# Mutating a nanobody against a Pseudovibrio Nlp-family regulator

The target is an Nlp-family transcriptional regulator from Pseudovibrio: MTHTREDDMDSAEILFLLRKAGRSYAFVDRTYTLPKGTAVNTARQPHPRGEQALAKVLGLSPLNIWPSRYDASTGERLSPQPLENYRTQRILAQRQNVTPDLTCEAAA

The starting nanobody, numbered sequentially along its chain, is: EVQLVESGGGLVQTGDSLRLSCAASGSDIIKVLVAWFRQAPGKQRELVARVLYGDKTYYADFAKVRFTISRDTAKQTVYLQMSSLRPEDTAVYYCAVFIFLDRYWGQGTQVTVSS

Co-folded model of the target and the binder:
Amino acid sequence: MTHTREDDMDSAEILFLLRKAGRSYAFVDRTYTLPKGTAVNTARQPHPRGEQALAKVLGLSPLNIWPSRYDASTGERLSPQPLENYRTQRILAQRQNVTPDLTCEAAA
Amino acid sequence: EVQLVESGGGLVQTGDSLRLSCAASGSDIIKVLVAWFRQAPGKQRELVARVLYGDKTYYADFAKVRFTISRDTAKQTVYLQMSSLRPEDTAVYYCAVFIFLDRYWGQGTQVTVSS
């Protein structure tokens, strides 16, 4: 069984964990020499380098953060990624007629 | 130095229940992915169940009704409760943890279900 995007941490949950560690999305970008904005974009859509960087800063497996981006049986990153993983969470929820967490708001 | 030790396997009859345990050391299992896999003779290792951050659980289709994964972070132990066992569940069961990009396995515990 594959995980769905509903199982992923959203950008607010990731930010909460970063803040508990005294970090920020910008810290991740600087520390791992990523283009500005890469870590926050990784919280919203697949990005291999950003996923590894965020996972290292948080001390979690990337599979724990974004189960939908990794194979449930092997734990390996999906290649290619499902197209659904590149869409905003609000758009996916509206198309499925599902009411997600009302605090989830896309800033991009 | 992550070490995983599975226990609780054995020979049982169809319909029996069995609880597997996996004692973990060298890592805090609250922050890692923990999982149970199984491998029957001549087959590839397959996922049985996993528990993610925040205690979300996921099961393979064959396990959804009959098996329950859990963990006790105070004891650093992962459990797999198996019920209504069938001969097709006969396999070596492995505990696994994922730390960053690395996957660690225990030695496995044999479960044999007779008719």

All structures and binding outcomes here are computed predictions, not measurements.

## Y53Q and Y59I

The predicted binding verdict on Y53Q with Y59I is that it worsens. In the starting design, binder Y53 in CDR2 lies against target M9, L17 and L60 and makes a backbone hydrogen bond to N64, while binder Y59 only grazes target M1. The mutant cannot be placed reliably on the target. Polar glutamine probably covers the hydrophobic patch less well than a ring, although Y59I may share the blame. The starting design remains the baseline.

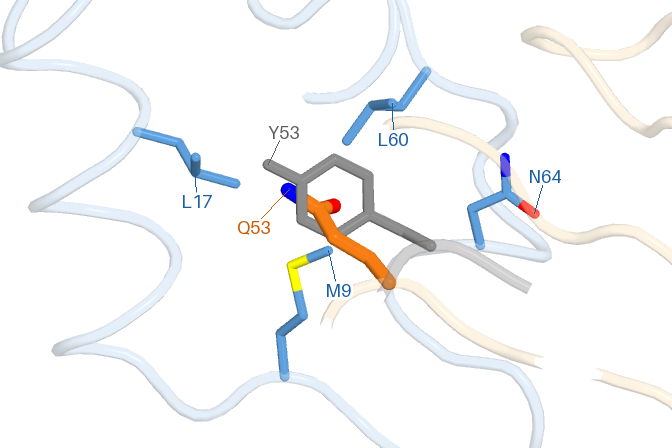
Y53Q is shown with target M9, L17, L60 and N64, with the old side chain gray, the new one orange and target residues blue. These views use one predicted model apiece and draw its polar contacts as dashes; the discussion ignores those that don't recur across predictions.

## L101K

The bottom line on L101K is that predicted binding is about the same. Binder L101 in CDR3 rests on target P62, whereas lysine merely brushes target Q52. The leucine contact therefore seems to contribute little in this design, and the baseline keeps L101.

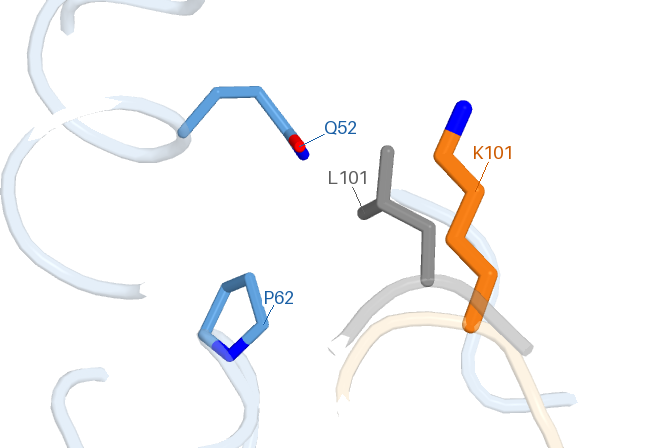
L101K is shown with target Q52 and P62.

## L101Y and R103T

For the L101Y and R103T mutant, the expected strength of binding shrinks. In the baseline's CDR3, L101 meets target P62 and R103 hydrogen-bonds to the backbone of target T74. The mutant has no dependable bound model. Since position 101 tolerates lysine, either tyrosine's bulk or the loss of arginine is a likelier cause than the loss of leucine. Neither mutation is kept.

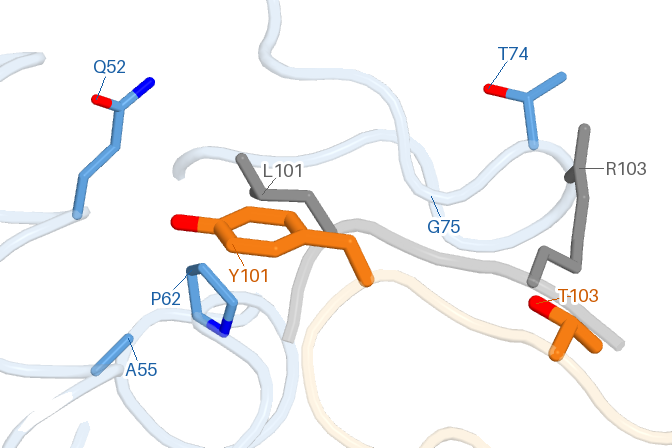
L101Y and R103T are shown with target Q52, A55, P62, T74 and G75.

## L33P

What L33P does to predicted binding, relative to the baseline, is improve it greatly. Binder L33 in CDR1 touches target L63; proline keeps that contact and adds S61 and N64. Elsewhere, binder R50 and Y58 gain packing against target M1, and binder L101 against target L63. Proline's compact ring restricts the backbone, which may shape the loop so that the whole binder sits more closely. This mutant becomes the baseline.

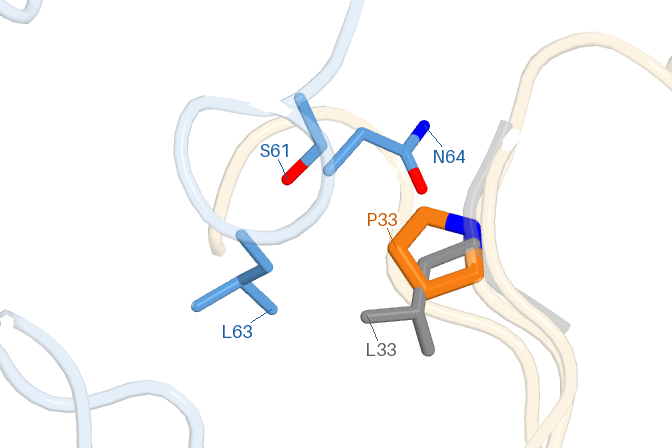
L33P is shown with target S61, L63 and N64.

## K31R and Y53F

Benchmarked against the baseline, the K31R and Y53F mutant ranks higher for predicted binding. Binder R31 in CDR1 retains lysine's backbone hydrogen bond to target N64, adds hydrogen bonds to the backbone of target L58 and G59, and leans on L60. Binder F53 keeps tyrosine's contacts with target L17, L60 and N64, but loses M9 in this model.

Arginine's guanidinium group can donate hydrogen bonds to neighboring carbonyls, making it a plausible source of the gain, though the pair does not establish this. Both mutations are carried forward.

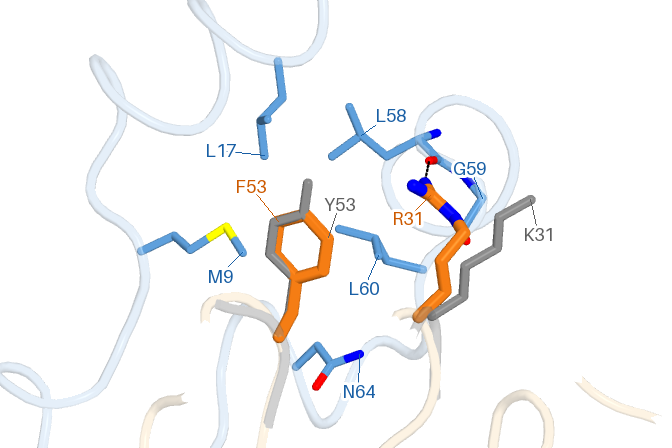
K31R and Y53F are shown with target M9, L17, L58, G59, L60 and N64.

## L52F and F100L

L52F with F100L seems to diminish predicted affinity sharply. In the baseline, L52 in CDR2 sits against target P67. Binder F100 in CDR3 spans target Q52, A55, K56 and P62, with a backbone hydrogen bond to S61. No trustworthy complex emerges for the mutant. Leucine may cover too little at position 100, or phenylalanine may crowd position 52. Both are discarded.

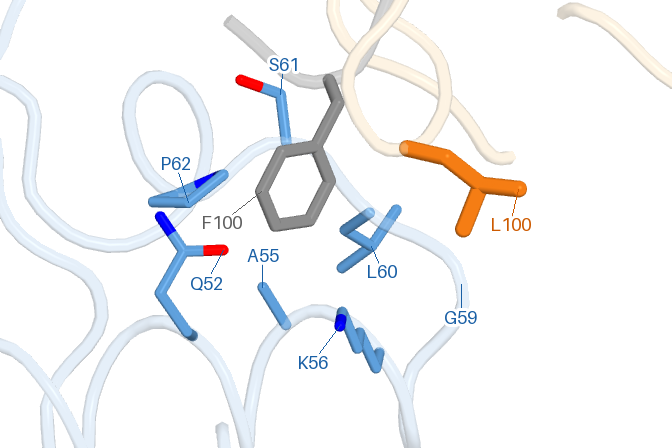
F100L is shown with nearby target residues, including Q52, A55, K56 and P62.

## V32L

The verdict on V32L is that modelled binding is far worse. Binder V32 in CDR1 makes only glancing contact with target N64, yet the leucine mutant finds no convincing bound position. The contacts do not explain so large a loss; perhaps the longer side chain distorts the loop between binder R31 and P33. The baseline keeps valine.

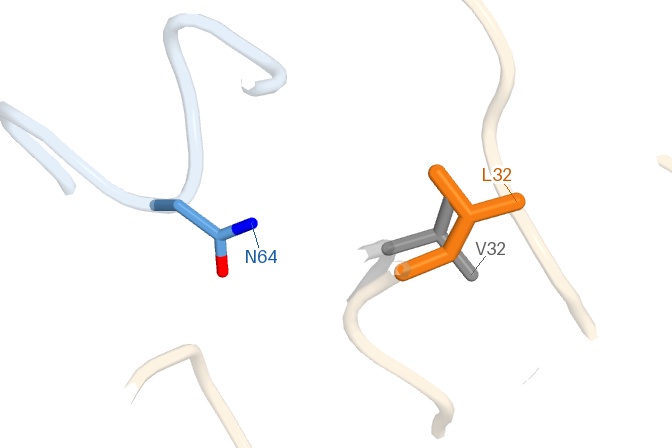
V32L is shown near target N64, with the mutant laid onto the earlier design's pose.

## Y58A

The bottom line on Y58A is poorer predicted binding. Binder Y58 in CDR2 covers target M1, H3 and D7, while alanine reaches only M1. Binder R50 also loses its packing with target A72, and binder L101 with target L63. The large ring probably both covers the target's N-terminal segment and steadies the wider interface. Tyrosine stays.

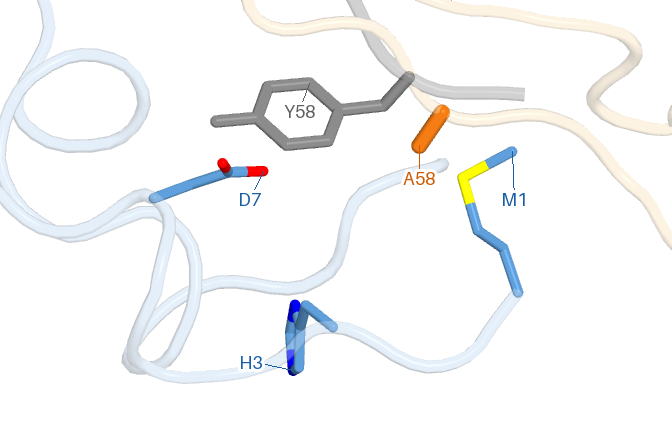
Y58A is shown with target M1, H3 and D7.

## Y58G and L101Q

For the Y58G and L101Q mutant, computed binding strength shrinks greatly. Binder G58 scarcely reaches target M1 and gives up H3 and D7. Binder Q101 trades leucine's packing against target P62, L63 and Y70 for a faint touch on Q52. Binder R50 loses target A72, and binder F100 loses target P62.

New contacts appear, including a salt bridge from binder R50 to target D7, but they apparently cannot replace the lost packing. The baseline is unchanged.

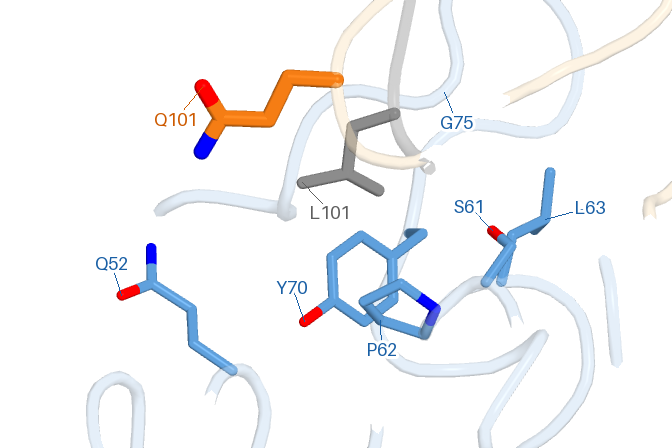
L101Q is shown with target Q52, S61, P62, L63, Y70 and G75.

## I30E and V34M

Compared with the baseline, the I30E and V34M mutant ranks higher for predicted binding. Neither CDR1 position has a persistent contact with the target, before or after, so contacts do not explain the gain. Glutamate might suit an exposed site, or methionine might support the loop from within, but both ideas are conjecture. The two mutations enter the baseline together.

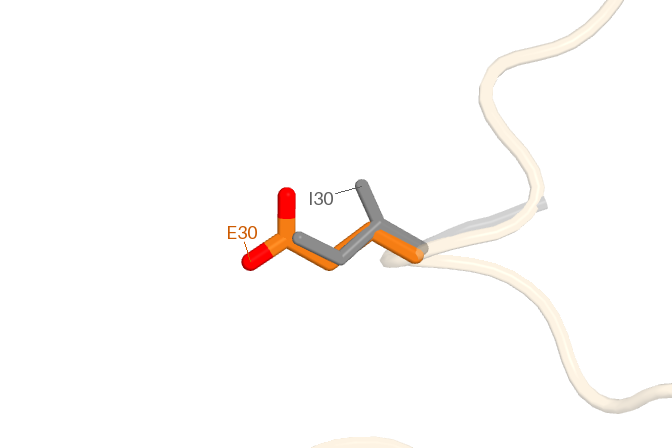
I30E is shown with no target residue close enough to be drawn.

## F53Y

What F53Y does to predicted binding is essentially nothing. In the current baseline, F53 contacts target M9, L17, L60 and N64 and makes a backbone hydrogen bond to N64; tyrosine does all the same. The ring seems to matter more than the hydroxyl, which also points to K31R as the source of the earlier gain alongside Y53F. The baseline keeps F53.

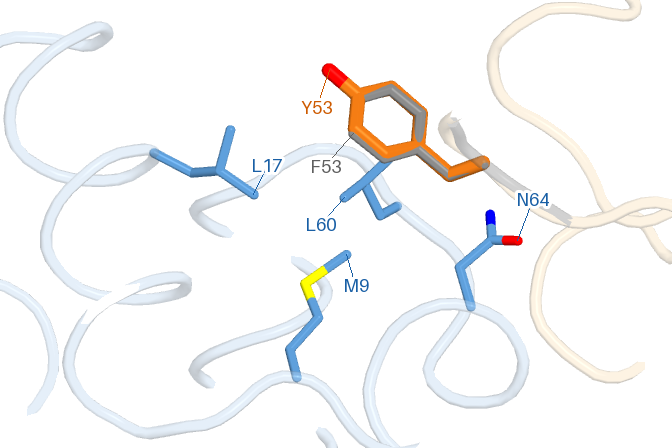
F53Y is shown with target M9, L17, L60 and N64.

## Y59F and F98M

Y59F with F98M appears to diminish modelled affinity severely. Binder position 59 in CDR2 still grazes target M1, and binder M98 in CDR3 meets target L63 and G75 just as F98 does. The changes lie elsewhere: framework F37 loses target S73, framework L47 moves from target A72 to S73, and binder R50 exchanges packing on target M1 for a hydrogen bond to the A72 backbone. Binder L52 also gains target L63.

This suggests a shift in how the binder sits, but the contacts explain neither the size of the loss nor which mutation causes it. Neither is kept.

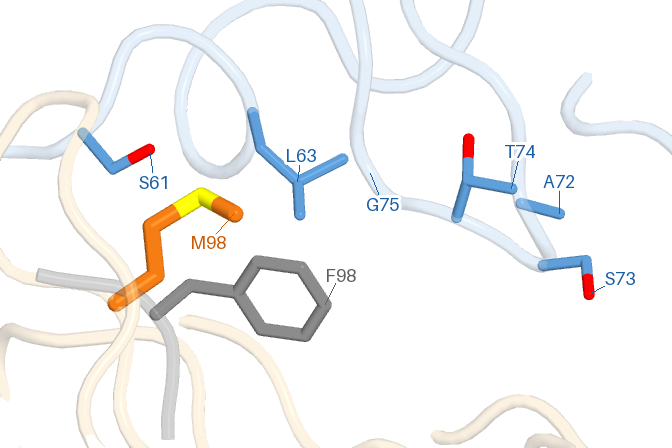
F98M is shown with target S61, L63, A72, S73, T74 and G75.

## F100T

The verdict on F100T is much weaker predicted binding. The mutation removes the binder ring that lies across target Q52, A55, K56 and P62, and the bound arrangement becomes uncertain. Small, polar threonine probably cannot cover that surface. As a single mutation, it shows that position 100 matters in its own right. F100 stays.

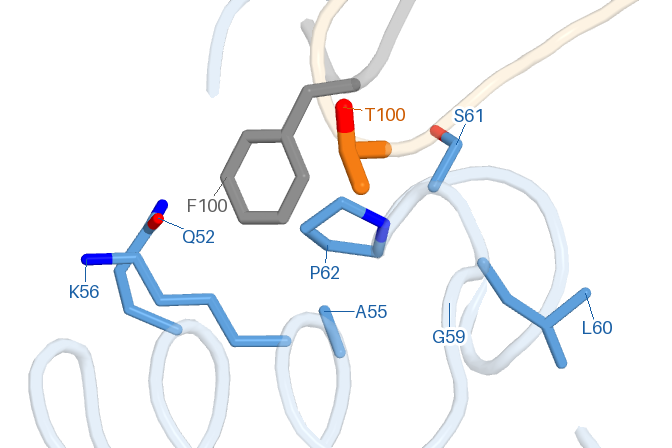
F100T is shown with nearby target residues, including Q52, A55, K56 and P62.

## R31G and F100Y

For the R31G and F100Y mutant, expected binding strength falls steeply. No reliable complex is available to inspect. Glycine removes the binder side chain that reaches the backbone of target L58 and G59, and may loosen CDR1. Tyrosine preserves the ring at binder position 100 but adds a hydroxyl that may fit poorly. Either could be responsible, and the baseline takes neither.

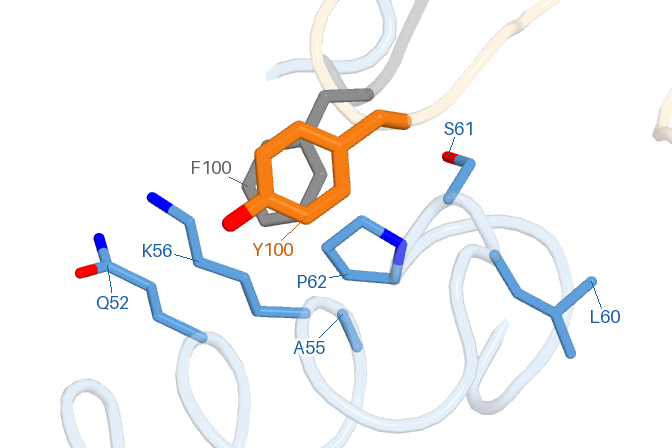
F100Y is shown with target Q52, A55, K56, L60, S61 and P62.

## L52A and F100M

What L52A with F100M does to predicted binding is reduce it greatly. The mutant has no well-defined placement on the target. Alanine is probably too short to reach target P67 as binder L52 does, and flexible methionine lacks the flat face that binder F100 offers the target. Their effects cannot be separated, and both are dropped.

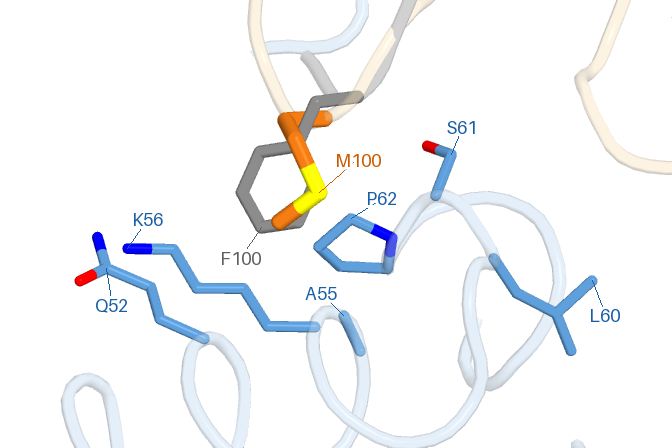
F100M is shown with target Q52, A55, K56, L60, S61 and P62.

## P33V and Y58K

Benchmarked against the baseline, the P33V and Y58K mutant ranks lower for predicted binding. Binder V33 touches target L63 but loses proline's contacts with S61 and N64, resembling the original leucine. Binder K58 keeps target M1 and H3 and forms a salt bridge with D7, while binder R50 gains packing against target H3. The new charge pair apparently fails to offset the loss of proline, the aromatic ring, or both. The baseline stands.

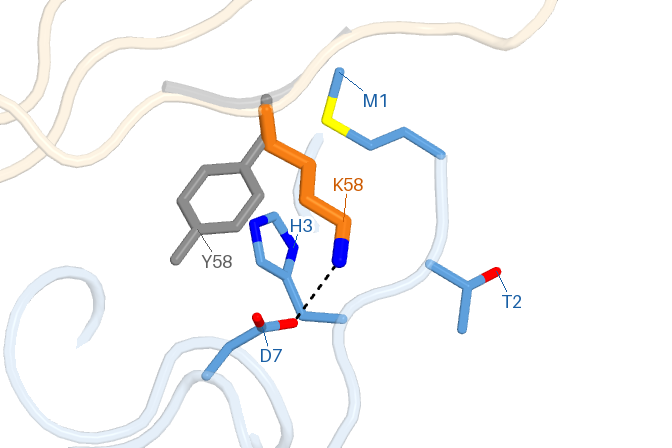
Y58K is shown with target M1, T2, H3 and D7.

## What this target wants from a binder

The best design carries I30E, K31R, L33P, V34M and Y53F. Its interface is modelled with confidence, and it is predicted to bind far better than the starting nanobody.

Its sequence is: EVQLVESGGGLVQTGDSLRLSCAASGSDIERVPMAWFRQAPGKQRELVARVLFGDKTYYADFAKVRFTISRDTAKQTVYLQMSSLRPEDTAVYYCAVFIFLDRYWGQGTQVTVSS

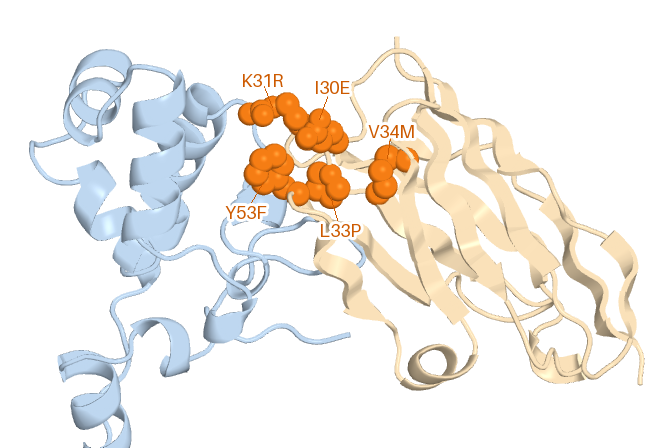
The final complex is shown with the target pale blue, the binder pale orange and the side chains that differ from the start as orange spheres.

The predictions favor a binder that gathers its loops around target L58 to N64. In CDR1, they prefer proline at 33, against target S61, L63 and N64, and arginine at 31, hydrogen-bonded to the target backbone. Binder V32 is best left alone, and E30 with M34 helps as a pair without steady contact.

In CDR2, they favor phenylalanine or tyrosine at 53 over target M9, L17 and L60, and tyrosine at 58 along the target's N-terminus. In CDR3, they favor phenylalanine at 100, across target Q52, A55, K56 and P62. Binder L52, Y59, F98 and R103 are prudent to retain, although each is changed only alongside another mutation. Binder L101 packs against target P62, L63 and Y70, though it tolerates lysine in the starting design.

The predictions argue against shrinking the rings at binder positions 58 and 100, enlarging position 32, or giving up close packing in exchange for a salt bridge to target D7.